How do you hold on to a surface that is both positively charged and greasy? That is the problem posed by this site on protein PerC, from Escherichia coli O111:H-. Its helices present lysines and arginines right beside aromatic and aliphatic side chains, so a binder has to cover the nonpolar patches without burying charges that have no partner.

Here is the target sequence: MEIRDKKAKYLEEKGFYRRAADRWAEIMVLLSSDAERKLAAQKRAFCINKSLRNNLQADNYSDIKQGVYKAYKKMGLVNEKIFRNYKEN

We begin with a 68-residue minibinder made of two helices joined by a loop: SEAEIEAALREFIRLANEFAALDKQFDEVIKNGDVDEADKELERLNKAMDRQAAKVNRQIAKIERLEQ

Structure prediction before any mutation:
């Protein structure tokens, strides 16, 4: 059987596949059946795979955040001080 | 030089944080609204994110050139 969701359908039709994957993850929390959760997980995985084809959009957000942490580490001493000040404020 | 690389890394962080803010706005519109009613705002945010992603990608390319 197919699980239907208006927001997930909209996002997929517009090509916003990373966000559609996030929506399927939210739907999985709401489902009570293991079979239904497995189907939603398959939908999420499909959307993740599709999102890999769009390197210029928000679908690369996790890579961008990882790049920020790498940049802080590359700067060394400034990286450690920046994190301390941020946490204390 | 190392100073140029550090400046480029700081600019990358600034651009990436601005992208994250747009991404968060997009998610909030999806979460809180009817997507049919919000279509124009979502398209506006998507275009803004595309422009910001292009800036981020150009900054990455600049950093790569500085590090060669």
């Amino acid at each position: 059987m197919e699980i239907r969701d208006k927001k997930a359908k909209y996002l997929e039709e517009k090509g916003f596949y990373r966000r559609a994957a996030d929506r399927w993850a939210e739907i999985m929390v709401l489902l009570s059946s293991d079979a239904e959760r497995k189907l939603a997980a398959q939908k999420r995985a499909f959307c993740i795979n599709k999102s890999l084809r769009n390197n210029l959009q928000a679908d690369n957000y996790s890579d961008i955040k990882q790049g920020v942490y790498k940049a802080y580490k590359k700067m060394g001493l400034v990286n450690e001080k920046i994190f301390r000040n941020y946490k204390e404020n | 030089s190392e100073a140029e690389i550090e400046a480029a890394l700081r600019e990358f962080i600034r651009l990436a944080n601005e992208f994250a803010a747009l991404d968060k706005q997009f998610d909030e519109v999806i979460k809180n609204g009817d997507v049919d009613e919000a279509d124009k705002e979502l398209e506006r945010l998507n275009k803004a994110m595309d422009r910001q992603a292009a800036k981020v990608n150009r900054q990455i390319a600049k950093i790569e050139r500085l590090e060669q």

Every structure and outcome here is computed by a model, and none is measured. Each candidate is built on the best design so far, which we call the baseline, and is compared with it.

## Candidate 1: F12H+N57F

F12H+N57F is predicted to be neutral. On the binder's first helix, F12 lies against target G67, V68 and A71, whereas histidine reaches only G67. On the second helix, N57 has no steady partner, but phenylalanine meets target N60 and I64. Binder D23 also gains a salt bridge to target K65. Gains and losses may cancel, and we keep the starting design.

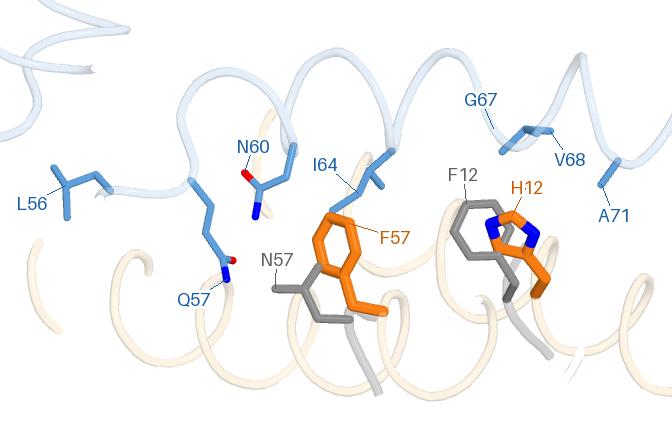
F12H+N57F near target N60, I64, G67, V68 and A71, with old side chains in gray, new ones in orange and target residues in blue. In every panel, a dashed line is a polar contact in that particular model; the text follows the consensus of the predictions, so the two can differ.

## Candidate 2: A53S+I60W

A53S+I60W gives a better predicted binder. Neither original residue, both on the second helix, engages the target consistently. Now the serine hydrogen-bonds to target N60, and the tryptophan rests on target A71 and K74. Its large ring plausibly spans a gap that isoleucine cannot, though either mutation could be responsible. Elsewhere, binder D23 picks up target Y61 while binder M49 slips off target R19. Both mutations enter the baseline.

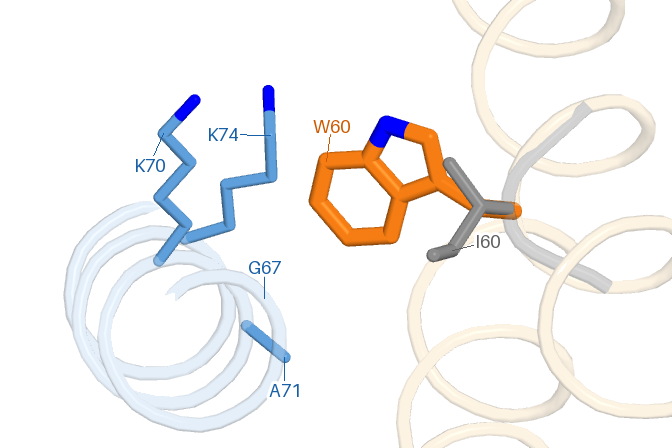
I60W beside target K70, A71 and K74, with the old binder superimposed on the new pose.

## Candidate 3: D27W+D50Q+V56Q+W60D

With D27W+D50Q+V56Q+W60D, the design is far less likely to bind, by the model. It cannot be placed reliably, so we have only the old contacts to reason from. Binder D27 pairs with target R19, and binder W60 covers target A71 and K74, while binder D50 and V56 merely graze the surface. Removing a salt bridge and a broad ring together may be too costly. The baseline stands.

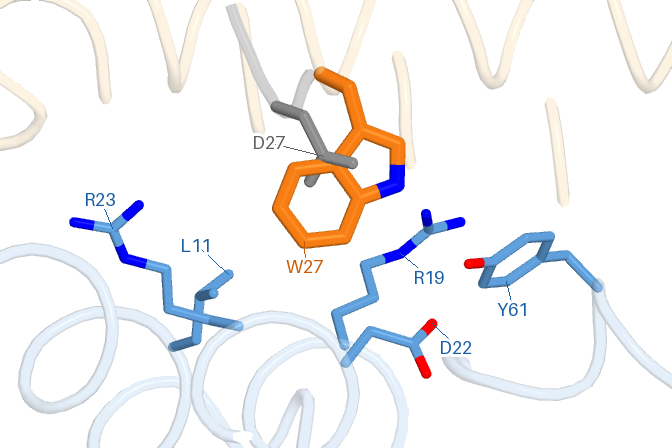
D27W with target L11, R19, D22, R23 and Y61.

## Candidate 4: F26W

F26W alone is predicted to be strongly deleterious. In the baseline, this first-helix phenylalanine nestles against target F16 and R19. With tryptophan, no dependable arrangement of the complex emerges. Both side chains are aromatic, so the likely explanation is shape: the larger indole may not fit the space. We keep phenylalanine.

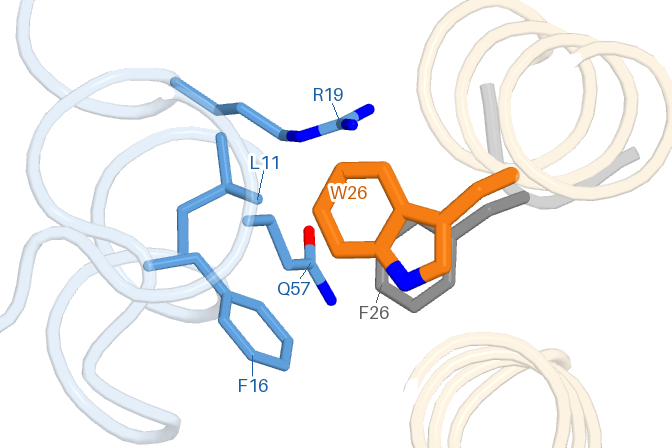
F26W among target L11, F16, R19 and Q57.

## Candidate 5: A20L+I30L+G33S+D50N

A20L+I30L+G33S+D50N is predicted to boost binding. Binder A20, on the first helix, has no lasting contact, but leucine reaches target Y61, I64 and K65. On the second helix, N50 forms a hydrogen bond to the backbone of target A58, where aspartate only brushed target Q57.

Binder L30 keeps the backbone hydrogen bond to target K7 and the contact with L11, but gives up Y10. In the binder's loop, S33 stays as marginal as glycine, and elsewhere F12 loses target V68. Added nonpolar coverage and the new hydrogen bond are plausible contributors, though neither is tested alone. All four mutations carry forward.

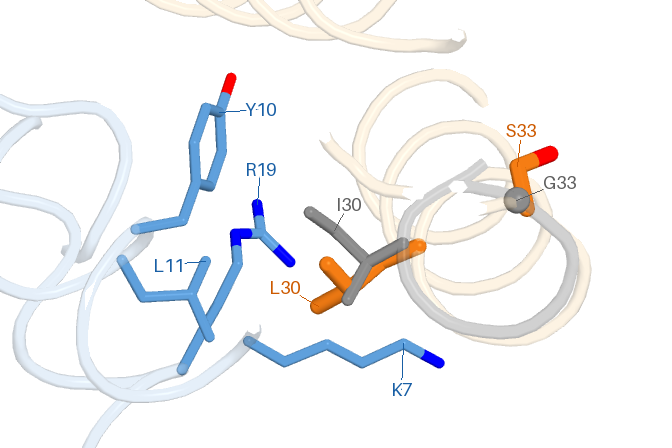
I30L+G33S near target K7, Y10, L11 and R19.

## Candidate 6: F19Y

F19Y leaves predicted binding essentially unchanged. This first-helix ring originally sits against target Y61 and I64. Tyrosine keeps I64 but trades Y61 for target A58, hydrogen-bonding to its backbone, and binder N46 gains a hydrogen bond to target Q57. Such bonds may only repay the cost of taking polar groups out of water. The baseline retains F19.

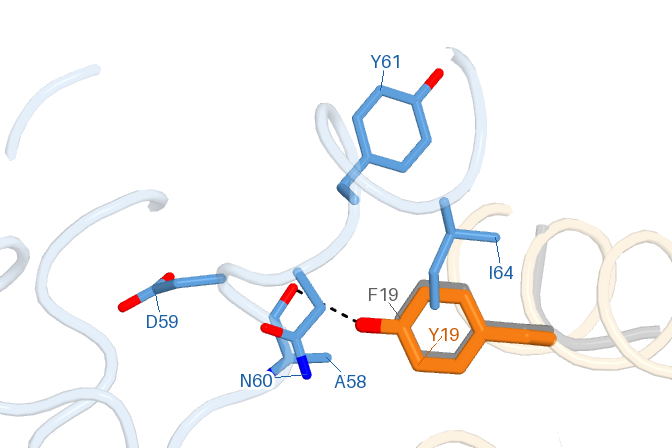
F19Y alongside target A58, Y61 and I64.

## Candidate 7: F12Y+D34Q+V35T+M49W

F12Y+D34Q+V35T+M49W is far inferior by the score, and its binding geometry is uncertain. The mutations add a hydroxyl where binder F12 meets target G67 and A71, remove the loop charge that pairs D34 with target K6, and put a polar group where V35 touches target K6 and Y10. They also add bulk at the lightly engaged binder M49. Any of these could matter, and none is kept.

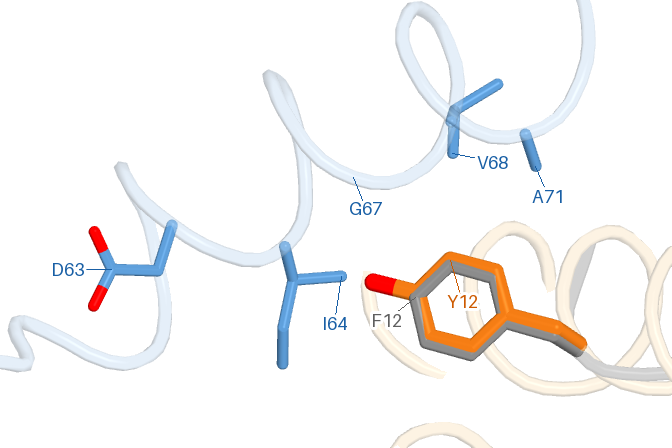
F12Y near target G67, V68 and A71, with the old binder overlaid on the new pose.

## Candidate 8: R10F+I13V+V35D+L42F

R10F+I13V+V35D+L42F makes a much poorer predicted binder, with no trustworthy structure to inspect. In the baseline, binder R10 leans on target M75, and binder I13 on target A71 and Y72. Binder V35 and L42 both touch target Y10. A new charge and a bulkier neighbour might disrupt the fit around that tyrosine, but we cannot separate the effects. The baseline is unchanged.

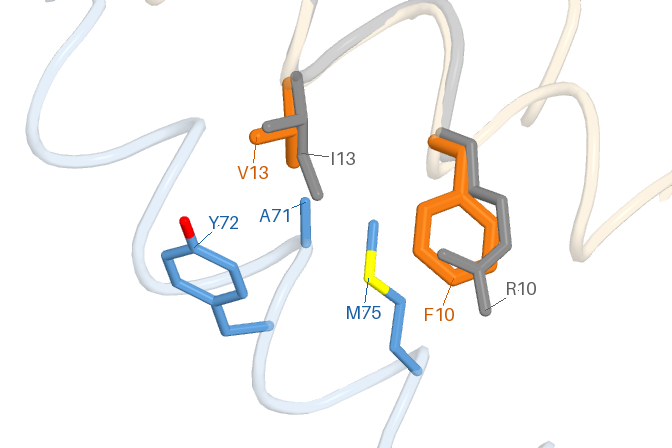
R10F+I13V beside target A71, Y72 and M75, with the old binder aligned to the new pose.

## Candidate 9: I13W

By the model, I13W is about as likely to bind as the baseline. Isoleucine contacts target A71 and Y72, whereas tryptophan spreads across target V68, Y72, M75, I82 and Y86. Binder N17 and L20 also reach Y86, while binder W60 loses target K74. Notice that a wider footprint need not improve the prediction. We stay with isoleucine.

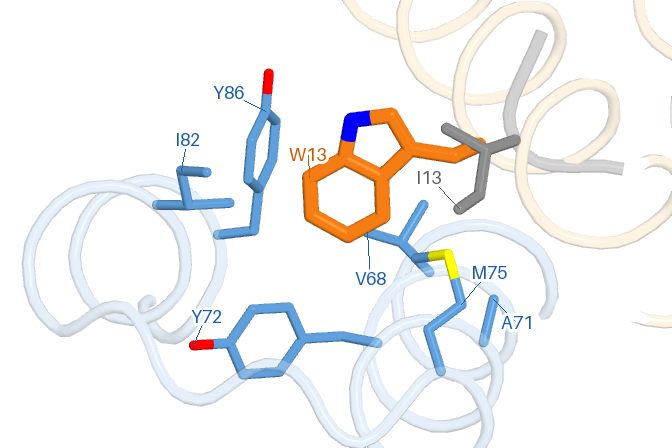
I13W with target V68, A71, Y72, M75, I82 and Y86.

## Candidate 10: D23Y+V35M+D39E+N46L

D23Y+V35M+D39E+N46L is predicted to diminish binding. Tyrosine at binder position 23 lies against target F16, R19 and Y61, but forfeits aspartate's salt bridges to R18 and R19. On the second helix, D39 hydrogen-bonds to target Y10 and pairs with target K14; the longer glutamate holds neither, despite its identical charge.

Binder M35 adds target K7 and binder L46 adds target K14, while the salt bridge from binder D34 to target K6 disappears. The extra packing seems not to compensate for the lost charge pairs, and we set this candidate aside.

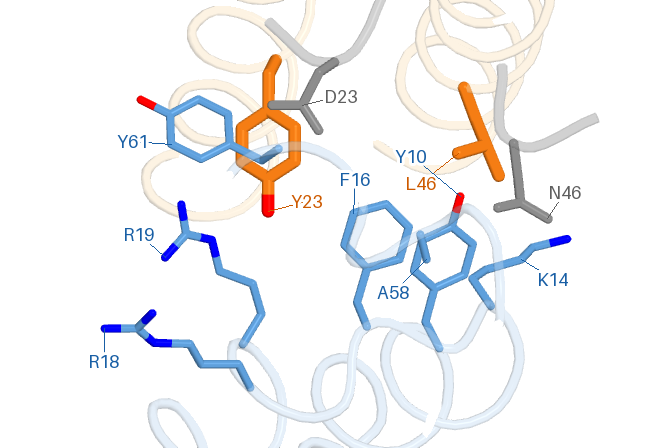
D23Y+N46L among target K14, F16, R18, R19 and Y61.

## Candidate 11: M49E

M49E is predicted to be slightly beneficial. Methionine, midway along the second helix, only skims target R19 and A58. Glutamate forms salt bridges with target R18 and R19, and binder D23 gains a backbone hydrogen bond to R19. This single mutation suggests that the arginines can use another acidic partner. E49 joins the baseline.

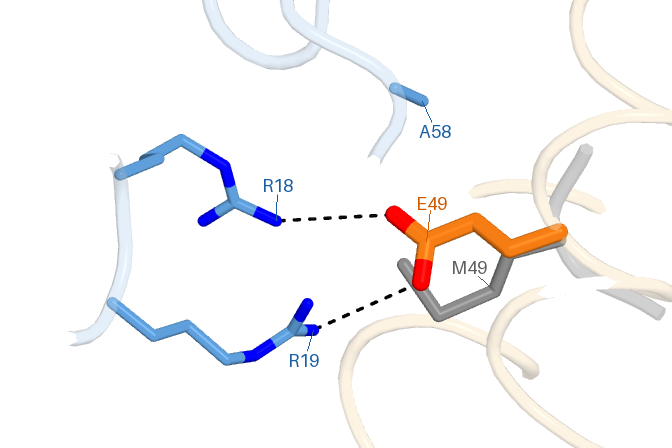
M49E next to target R18, R19 and A58.

## Candidate 12: D27E+D39F

D27E+D39F is inferior by the score. Glutamate at binder position 27 preserves the salt bridge to target R19. Phenylalanine at 39, however, scarcely reaches target Y10 and gives up both the hydrogen bond to it and the pairing with target K14. That loss is the likelier cause, and new contacts from the binder's N-terminus to target V78 and K81 apparently do not offset it. Neither mutation stays.

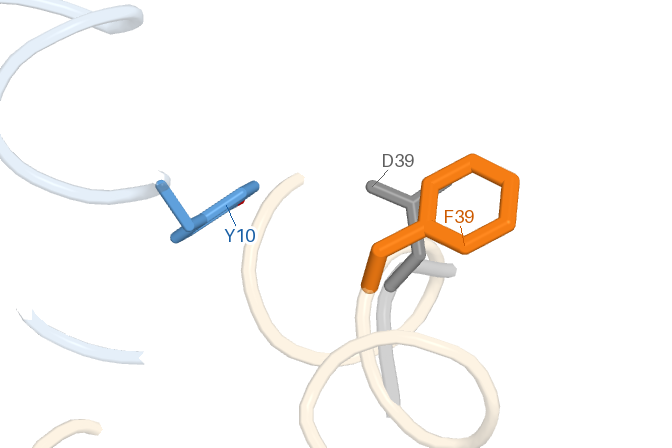
D39F and target Y10, with the old binder superimposed on the new pose.

## Candidate 13: I13V+E43N

For I13V+E43N, the predicted effect is neutral. The smaller valine keeps target Y72 but lets go of A71. On the second helix, asparagine replaces the salt bridge from binder E43 to target K14 with a hydrogen bond, and binder E49 loses target R18. Perhaps the charge at 43 is dispensable because binder D39 still pairs with the same lysine. The baseline holds.

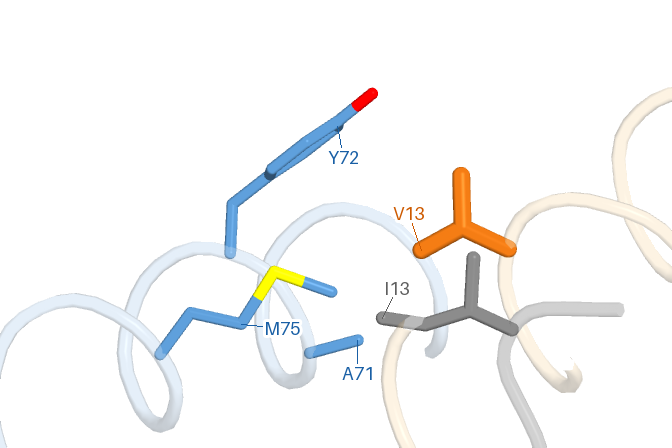
I13V near target A71, Y72 and M75.

## Candidate 14: R10M+F26Q

R10M+F26Q yields a slightly poorer predicted binder. Methionine touches target M75 just as arginine does. Glutamine at 26 stays against target R19 but loses target F16, and binder E49 no longer pairs with the arginines. Compare this with F26W: the position appears to tolerate a slimmer, flexible side chain much better than a larger ring. We adopt neither mutation.

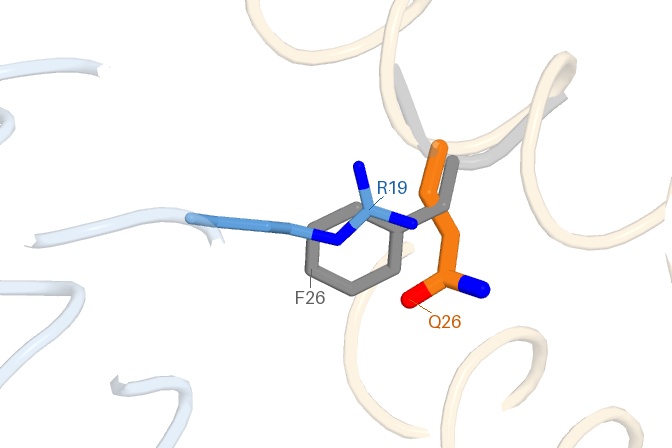
F26Q and target R19, with the old binder overlaid on the new pose.

## Candidate 15: D23M+V35F+E43D+N46V

The model finds D23M+V35F+E43D+N46V less likely to bind. Methionine at 23 contacts target D59, N60 and Y61, but cannot form salt bridges with target R18 and R19. Binder F35 adds target K7, while binder K31 and D34 lose their links to target K7 and K6, respectively.

Binder D43 still pairs with target K14 and adds hydrogen bonding to Y10, and binder V46 touches target Y10, K14 and F16. Trading charge pairs for nonpolar contact may again be the trouble. We keep the baseline.

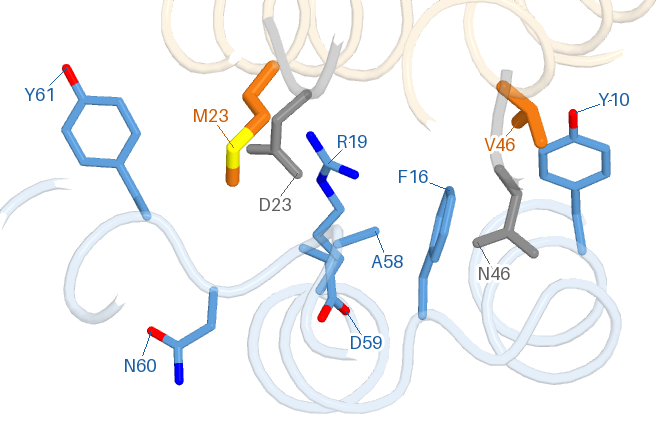
D23M+N46V among target Y10, F16, R19, D59, N60 and Y61.

## Candidate 16: D39S+E49M

D39S+E49M is predicted to be deleterious. Serine makes only glancing contact with target Y10 and K14, both of which aspartate engages. Methionine at 49 settles on target A58 and leaves the arginines. Since M49E alone brings only a slight gain, its reversal probably explains just part of this drop, which points toward D39. Both acids remain in the baseline.

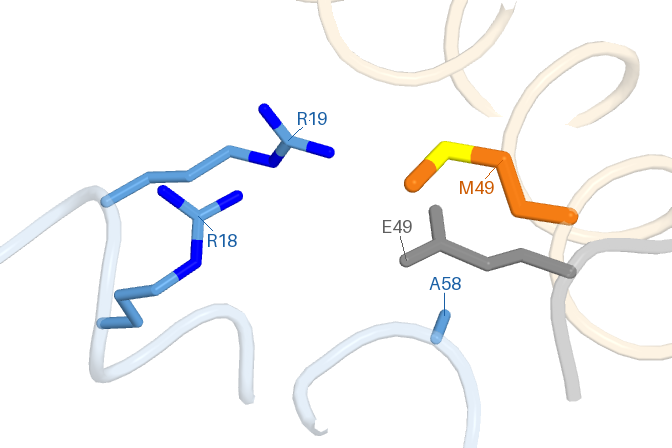
E49M beside target R18, R19 and A58.

## Candidate 17: N46Q

N46Q is level with the baseline by the score. Either amide rests on target F16 from the second helix, and the longer glutamine also hydrogen-bonds to target R19. That arginine already has acidic partners on the binder, so a neutral one may add little. We retain asparagine.

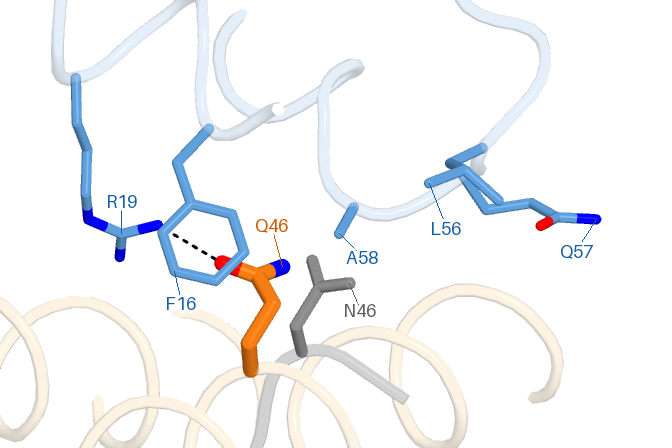
N46Q with target F16, R19, Q57 and A58.

## Candidate 18: V35M+E67Q

Predicted binding diminishes with V35M+E67Q. Methionine, just after the binder's loop, keeps target Y10 but shifts from K6 to K7. Binder D34 loses its salt bridge to target K6, and binder K31 its backbone hydrogen bond to target K7. At the far end of the second helix, Q67 offers target K74 a hydrogen bond in place of a salt bridge. Either end could account for the decline, and neither mutation is kept.

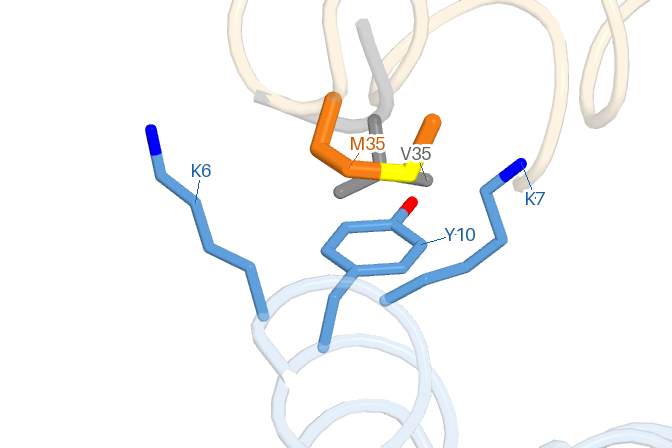
V35M near target K6, K7 and Y10.

## What this target wants

The best design overall is candidate 11, which carries A20L+I30L+G33S+M49E+D50N+A53S+I60W. It is a far better predicted binder than the start, although confidence in its modelled interface is moderate.

Here is its sequence: SEAEIEAALREFIRLANEFLALDKQFDEVLKNSDVDEADKELERLNKAENRQSAKVNRQWAKIERLEQ

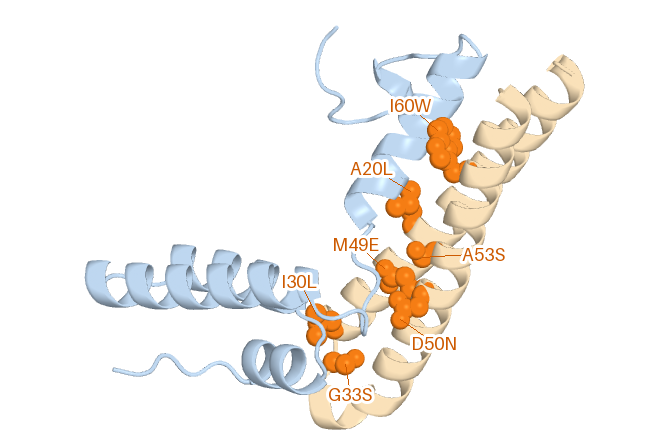
The whole final complex, with the target in pale blue, the binder in pale orange and side chains that differ from the start as orange spheres.

The predictions favor acids facing the target's basic residues: binder D23 and E49 at target R18 and R19, an acid at binder position 27 for R19, and binder D39 at target Y10 and K14. Aspartate's length seems to matter at 39. Toward the edges, binder D34 and D36 meet target K6, and binder E67 meets target K74. Of these acids, only E49 is tested alone.

They also favor nonpolar side chains of suitable size. Binder F26 fits against target F16 and R19, and the compact V35 against target K6 and Y10. Binder L9, F12, I13, F19 and L20 cover the target helix from Y61 to M75, with binder W60 alongside at target K70 and K74. Small polar groups at binder positions 50 and 53 can supply hydrogen bonds, although they, like L20 and W60, earn their places only in combination.

What the predictions disfavor most clearly is tryptophan at binder position 26. Every candidate that replaces binder D23, V35 or D39 also fares worse, always with other mutations present. And extra contacts from binder positions 13, 19 or 46 alone bring no predicted gain, so the model appears to reward matched charge and fit more than sheer coverage.